A nanobody against an RRM domain of human ELAV-like protein 1

The binder covers a patch on an RRM domain of human ELAV-like protein 1 where helices lie beside a strand and its adjoining loop. This surface mixes hydrophobic side chains, exposed backbone and several charged groups.

Target sequence: WCIFIYNLGQDADEGILWQMFGPFGAVTNVKVIRDFNTNKCKGFGFVTMTNYEEAAMAIASLNGYRLGDKILQVSFKTN

Starting nanobody (VHH) sequence: QVQLVESGGGLVQAGDSLTLSCAASGRTFSDYAMGWFRQHPGKEREFVASISPGLNITYYADSVKGRFTISRDDVKNMVYLQMNSLKPEDTAVYYCAAGDPRVLYMLESDVDYWGQGTQVTVSS

Computed backbone of the complex, before any changes:
Amino acid sequence: WCIFIYNLGQDADEGILWQMFGPFGAVTNVKVIRDFNTNKCKGFGFVTMTNYEEAAMAIASLNGYRLGDKILQVSFKTN
Amino acid sequence: QVQLVESGGGLVQAGDSLTLSCAASGRTFSDYAMGWFRQHPGKEREFVASISPGLNITYYADSVKGRFTISRDDVKNMVYLQMNSLKPEDTAVYYCAAGDPRVLYMLESDVDYWGQGTQVTVSS
Repeated sequence: WCIFIYNLGQDADEGILWQMFGPFGAVTNVKVIRDFNTNKCKGFGFVTMTNYEEAAMAIASLNGYRLGDKILQVSFKTN
Repeated sequence: QVQLVESGGGLVQAGDSLTLSCAASGRTFSDYAMGWFRQHPGKEREFVASISPGLNITYYADSVKGRFTISRDDVKNMVYLQMNSLKPEDTAVYYCAAGDPRVLYMLESDVDYWGQGTQVTVSS
């Protein structure tokens, strides 16, 4: 199950994704999307979880959290 | 009302470890996100680390990632900052903070209660 995260800060790394989602269950992969030239986060990333109910709980719990002045958007990735 | 009292500061050498403690008193400690800020001489207070209530989601400033660890004990109403591999640049007054439970990276405006601060000095 793939989760989309938006409004990450420019200094976000995969470590914050592991910490945010790890407490909810089995995370198999995380990815922060970076600008090739600056190597800074483009503001979004992906998390892969194996269990649907754990992924749904993570989304419900994390959507709307703040990072400084930004409000995180967390949802299932659309195909 | 929440009251916060820091302890564990002191003088150490570069490369040493130190643990800061923050004792919280008052109702509903478990409803707050807890954090640490620090203030270098002549500078504004800067965010160091935070930990959410319940899920214990942690967030760190880039300058301390991998060296510092925040934790909380809601039974004892304690917050800890384990500081490893200390550098002279870590010399500051460290403040315990309590604020909005839905904020990971805290701004000072998100803090409802501050501790008095504890001095950490790291000599080269």

Numbering is sequential along each chain and follows no antibody scheme. Initially, the binder's CDR2 meets target Ile16, Gln19, Met20 and Phe24 on the helical side, while CDR3 runs along target Tyr65 to Gly68, pairing backbone with backbone. All structures and effects described here come from computation, not from experiment. Mutations are always in the binder, and each mutant is compared with its parent, the best design up to that point.

Q: What happens when CDR3 receives p.Pro101Arg, p.Val103Thr, p.Leu104Ile and p.Tyr105Lys?

A: The combination is expected to enhance affinity, and this mutant becomes the parent. Ile104 keeps leucine's contacts with target Tyr65, Arg66 and Leu67 and also reaches target Met20, while the other new residues keep their predecessors' contacts. Fuller hydrophobic packing may help, but no single mutation can take the credit.

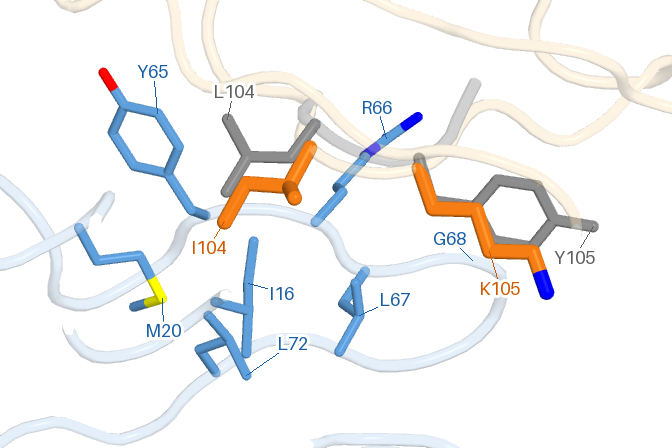
The p.Leu104Ile and p.Tyr105Lys sites, with old side chains gray, new ones orange, and target residues including Met20, Tyr65 and Leu67 blue. These views use one predicted model apiece and draw its polar contacts as dashes; some don't hold up in repeat predictions, and the text doesn't count them.

Q: How do p.Asp100Thr, p.Arg102Lys, p.Ile104Thr and p.Leu107Val fare in the same loop?

A: They are predicted to destabilize the complex greatly. In the parent, Arg102, Ile104 and Leu107 lie along target Tyr65 to Asp69, but the mutant cannot be placed reliably. A polar threonine at hydrophobic position 104 is one possible cause.

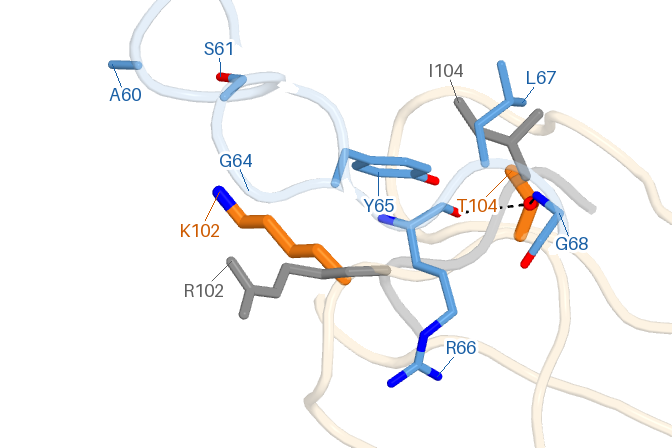
The p.Ile104Thr and p.Arg102Lys sites beside target Tyr65, Arg66 and Leu67.

Q: What about p.Thr58Phe in CDR2 with p.Asp110Ser in CDR3?

A: This pair is predicted to stabilize the complex and is carried forward. Phe58 keeps the backbone hydrogen bond to target Gln19 and replaces threonine's side-chain hydrogen bond with packing against that residue. Ser110 gives up a salt bridge to target Arg66 and only grazes it.

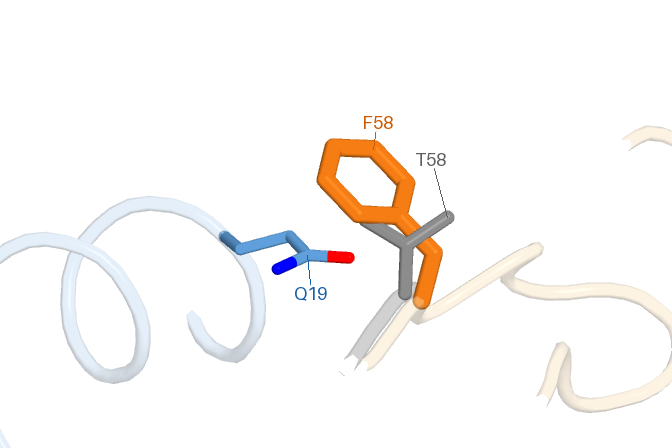
The p.Thr58Phe site beside target Gln19.

Q: What does p.Tyr59Ile do in CDR2?

A: It is expected to reduce affinity sharply. Tyr59 spans target Ile16 and Leu67, whereas isoleucine meets target Ile16 and Gln19. Neighbouring contacts shift too: binder Leu55 and Ile57 gain packing, but Phe58 loses its hold on target Gln19. The aromatic ring may be needed to bridge helix and strand.

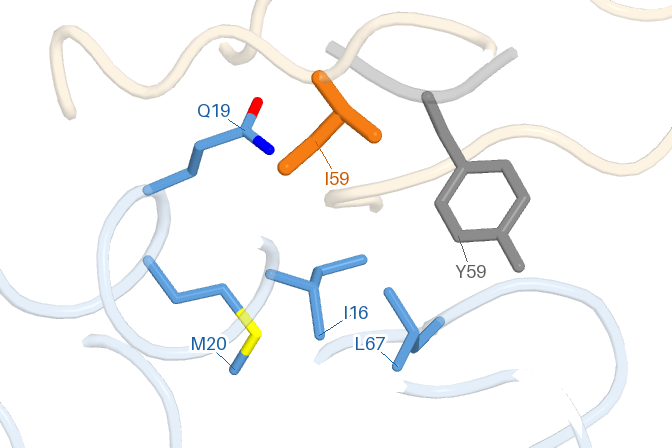
The p.Tyr59Ile site with target Ile16, Gln19, Met20 and Leu67.

Q: And if CDR3 takes p.Lys105Arg and p.Leu107Arg?

A: Strong destabilization is predicted, and no dependable binding arrangement emerges. The parent's Lys105 rests against target Leu67 and Gly68, and its Leu107 against target Gly68 and Asp69. Bulky guanidinium groups may fit this turn poorly, despite the nearby acid.

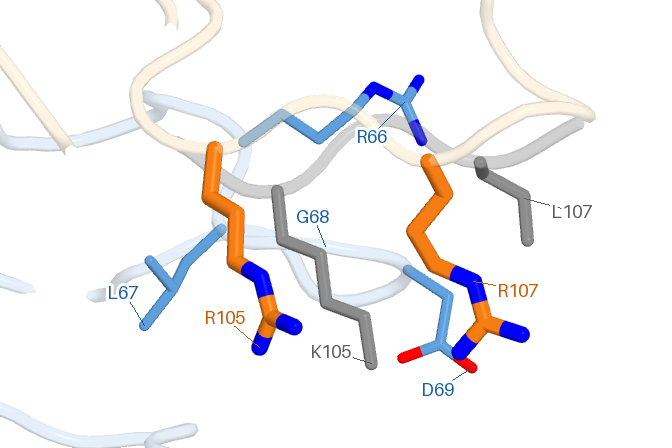
The p.Lys105Arg and p.Leu107Arg sites along target Arg66 to Asp69.

Q: How does p.Tyr59Lys in CDR2 compare with the parent?

A: Lysine is expected to reduce affinity greatly, and the binder's placement becomes uncertain. A flexible, charged side chain is probably a poor substitute for a ring lying on the target's hydrophobic Ile16 and Leu67.

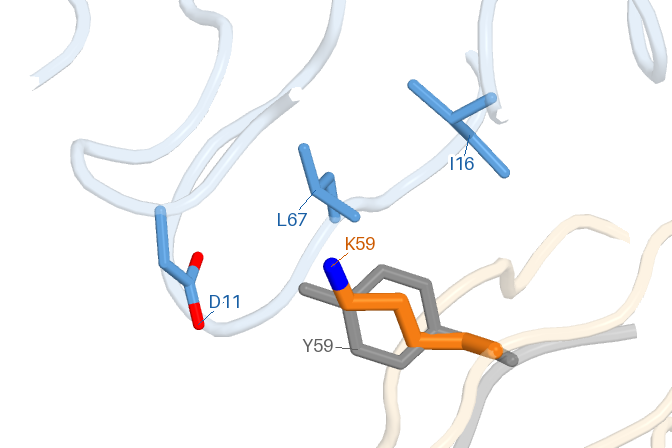
The p.Tyr59Lys site with target Asp11, Ile16 and Leu67.

Q: What is the effect of p.Ile57His in CDR2?

A: The mutation is predicted to destabilize the complex. Histidine touches target Leu62 and Tyr65 but gives up isoleucine's contact with target Met20. A polar ring may suit this greasy patch less well than an aliphatic chain.

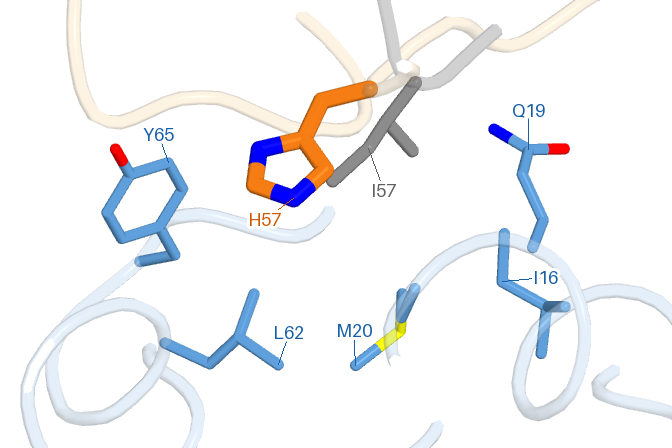
The p.Ile57His site among target Met20, Leu62 and Tyr65.

Q: What follows from p.Lys105Ser in CDR3?

A: A large reduction in affinity is expected. Serine keeps the backbone hydrogen bonds to target Arg66 and Gly68 and adds a side-chain bond to the latter's backbone, but packing against target Leu67 and Gly68 disappears. Lysine's hydrocarbon stem seems to be worth more than the new bond.

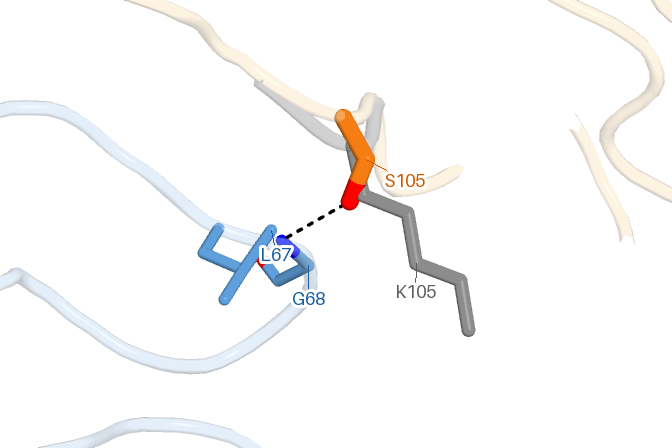
The p.Lys105Ser site beside target Leu67 and Gly68.

Q: What does p.Asn56Ile change in CDR2?

A: It is expected to reduce affinity. Both side chains only brush target Gln19, so the contacts do not explain the result.

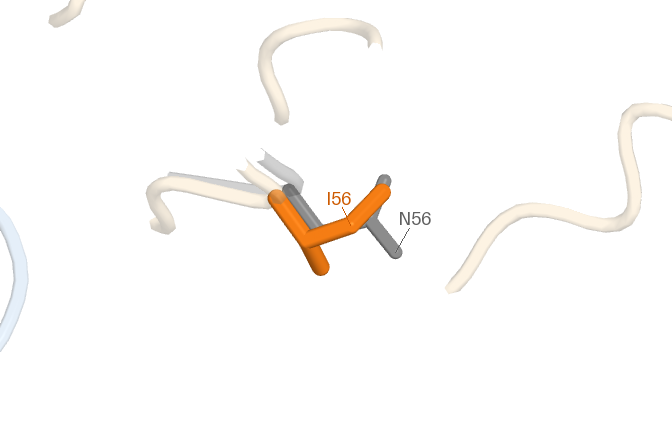
The p.Asn56Ile site, with no target residue close enough to draw.

Q: What happens with p.Ser110Asp, which restores a starting CDR3 residue?

A: The reversal is predicted to destabilize the complex, so serine stays. The salt bridge to target Arg66 returns, yet brings no net benefit. Perhaps the pairing does not repay the cost of stripping water from the charges.

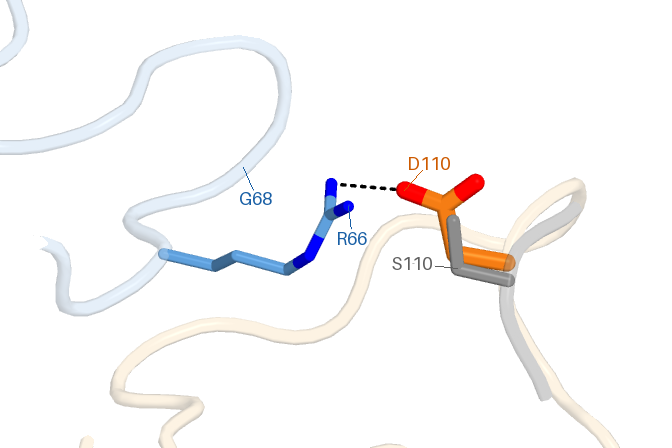
The p.Ser110Asp site with target Arg66 and Gly68.

Q: How do p.Phe58Gly and p.Tyr59Gly in CDR2 fare alongside p.Thr103Lys and p.Ser110Asn in CDR3?

A: Together they are expected to reduce affinity severely, leaving no trustworthy model of the complex. The glycines remove rings that cover target Gln19, Ile16 and Leu67, and Lys103 puts a positive charge where threonine meets target Arg66. Any of these could contribute.

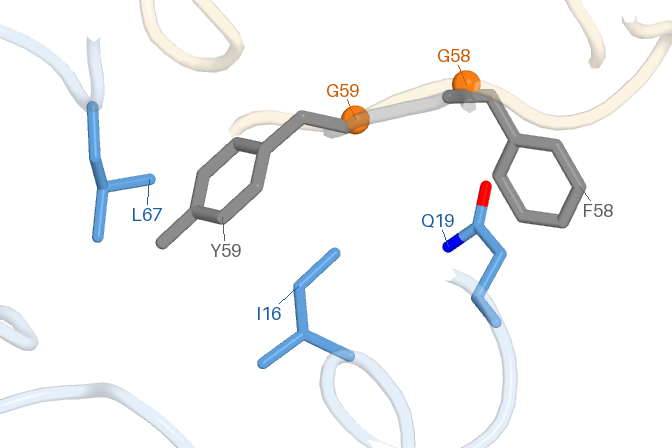
The p.Phe58Gly and p.Tyr59Gly sites, with the mutant laid onto the parent's pose near target Ile16, Gln19 and Leu67.

Q: What about p.Ile104Pro with p.Lys105Arg in CDR3?

A: This pair is predicted to destabilize the complex greatly, and the mutant has no reliable position on the target. Both parent residues hydrogen-bond to the target backbone. Proline lacks an amide hydrogen and restricts the chain, so it may disrupt that pairing, though arginine could share the blame.

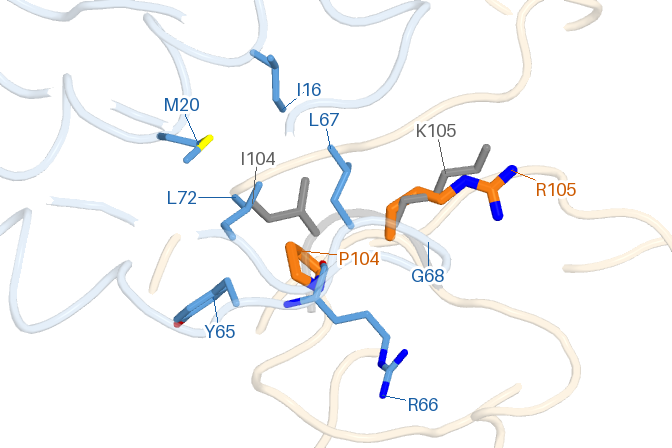
The p.Ile104Pro and p.Lys105Arg sites, with the mutant laid onto the parent's pose near target Met20 and Tyr65 to Gly68.

Q: How does the design respond to p.Arg101Leu in CDR3?

A: Affinity is expected to fall steeply, and the mutant cannot be docked with confidence. Arg101 makes only glancing contact with target Tyr65, so direct contacts do not account for this. An effect on loop shape is possible.

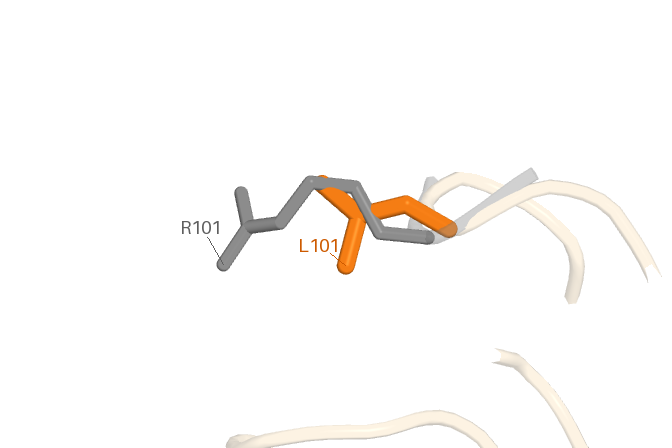
The p.Arg101Leu site, with no target residue near enough to show.

Q: What does p.Ile57Leu do in CDR2?

A: Leucine is expected to enhance affinity, and this mutant becomes the parent. It retains the contact with target Met20 and adds target Gln19 and Tyr65. Moving the branch point outward apparently lets a side chain of the same size fit better between helix and strand.

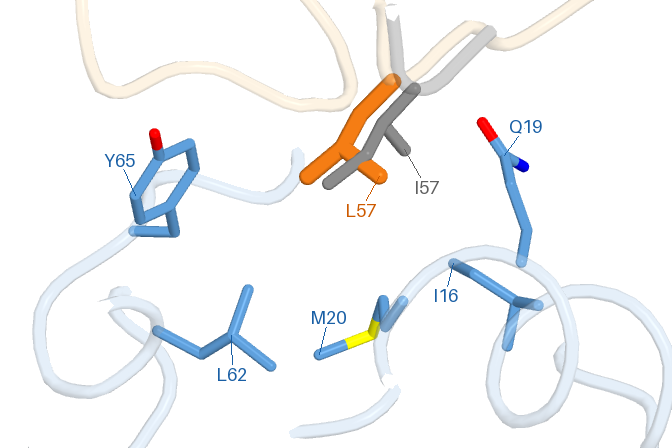
The p.Ile57Leu site among target Gln19, Met20 and Tyr65.

Q: And p.Leu55Val, in the same loop?

A: Valine is predicted to destabilize the complex. Leu55 lies against target Phe24, whereas valine meets target Pro23 instead, probably because it is too short to reach the aromatic ring.

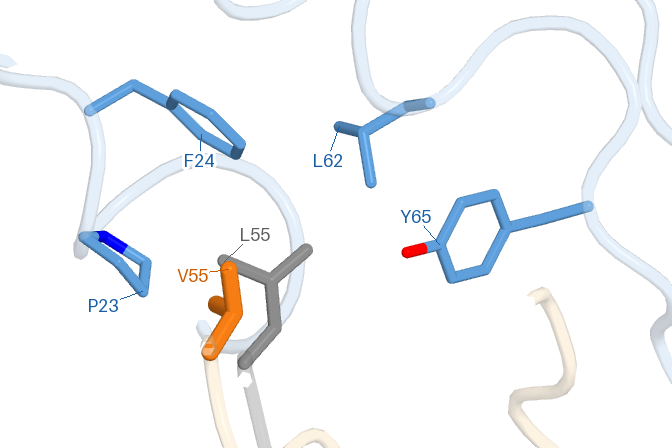
The p.Leu55Val site beside target Pro23 and Phe24.

Q: What comes of p.Thr103Asp and p.Leu107Gln in CDR3?

A: They are expected to reduce affinity substantially. Asp103 trades packing against target Arg66 for a salt bridge, while Gln107 keeps leucine's contacts with target Gly68 and Asp69. Partly burying more polar groups may be costly, but the two effects cannot be separated.

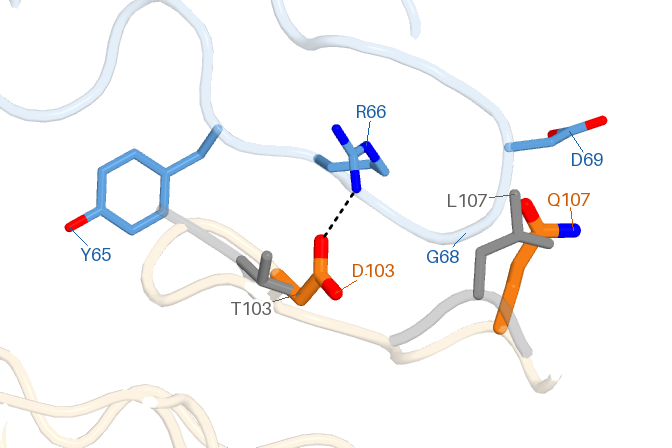
The p.Leu107Gln and p.Thr103Asp sites with target Arg66, Gly68 and Asp69.

Q: What if p.Leu57Lys and p.Tyr59Arg in CDR2 join p.Lys105Gly and p.Ser110Gly in CDR3?

A: Major destabilization is predicted, with no convincing bound arrangement. Charges replace side chains that cover target Met20, Ile16 and Leu67, and the glycines may loosen CDR3. Their individual shares are unknown.

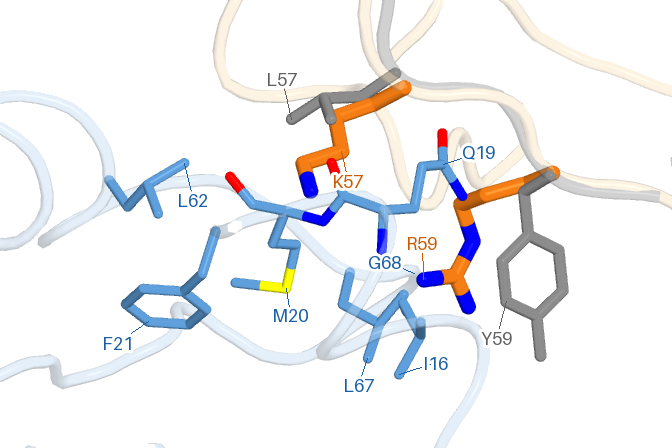
The p.Leu57Lys and p.Tyr59Arg sites, with the mutant laid onto the parent's pose near target Ile16, Met20 and Leu67.

Q: What is the effect of p.Leu57Ala in CDR2?

A: Alanine is expected to reduce affinity greatly. Leucine's packing against target Gln19, Met20 and Tyr65 is gone, and no lasting contact replaces it. A methyl group appears too small for this space.

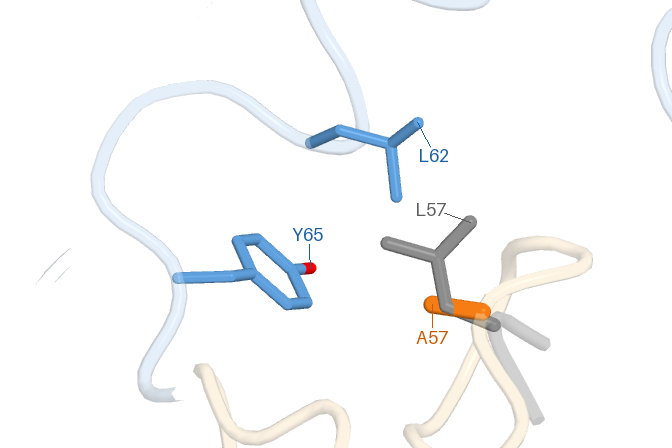
The p.Leu57Ala site, with the parent laid onto the mutant's pose near target Leu62 and Tyr65.

The best design overall carries p.Ile57Leu, p.Thr58Phe, p.Pro101Arg, p.Val103Thr, p.Leu104Ile, p.Tyr105Lys and p.Asp110Ser. Its interface is modelled with confidence, and its complex is predicted to be far more stable than that of the starting nanobody.

Final sequence: QVQLVESGGGLVQAGDSLTLSCAASGRTFSDYAMGWFRQHPGKEREFVASISPGLNLFYYADSVKGRFTISRDDVKNMVYLQMNSLKPEDTAVYYCAAGDRRTIKMLESSVDYWGQGTQVTVSS

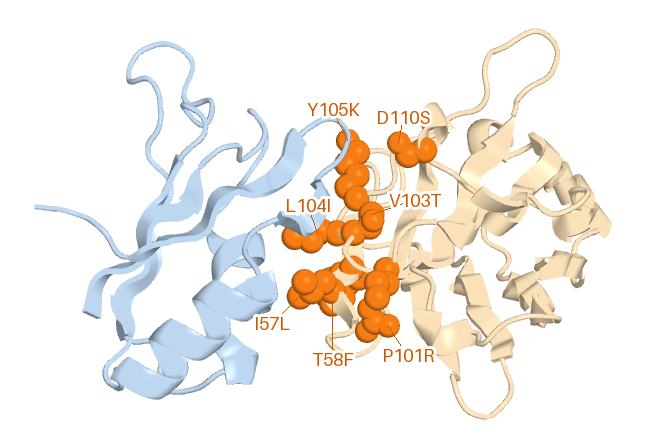
The whole final complex, with the target pale blue, the binder pale orange, and side chains that differ from the start as orange spheres.

For this target, the predictions favor hydrophobic coverage by CDR2 and backbone pairing by CDR3. In CDR2, that means leucine at 55 to reach target Phe24, leucine at 57 between target Met20 and Tyr65, and tyrosine at 59 across target Ile16 and Leu67, with Phe58 accommodated beside target Gln19. In CDR3, Arg102, Ile104 and Lys105 pair with the backbone of the target's Arg66 to Gly68 stretch. The favored loop has an aliphatic side chain at 104, lysine's long stem at 105 and leucine at 107, along with Arg101 and Ser110, which make little direct contact.

The predictions argue against shortening the side chains at binder positions 55, 57, 59 and 105, and against placing polar or charged groups on the hydrophobic patch. Combinations that put glycine or proline into the contacting segments are also disfavored, and a salt bridge to target Arg66 is not in itself a reason to expect higher affinity.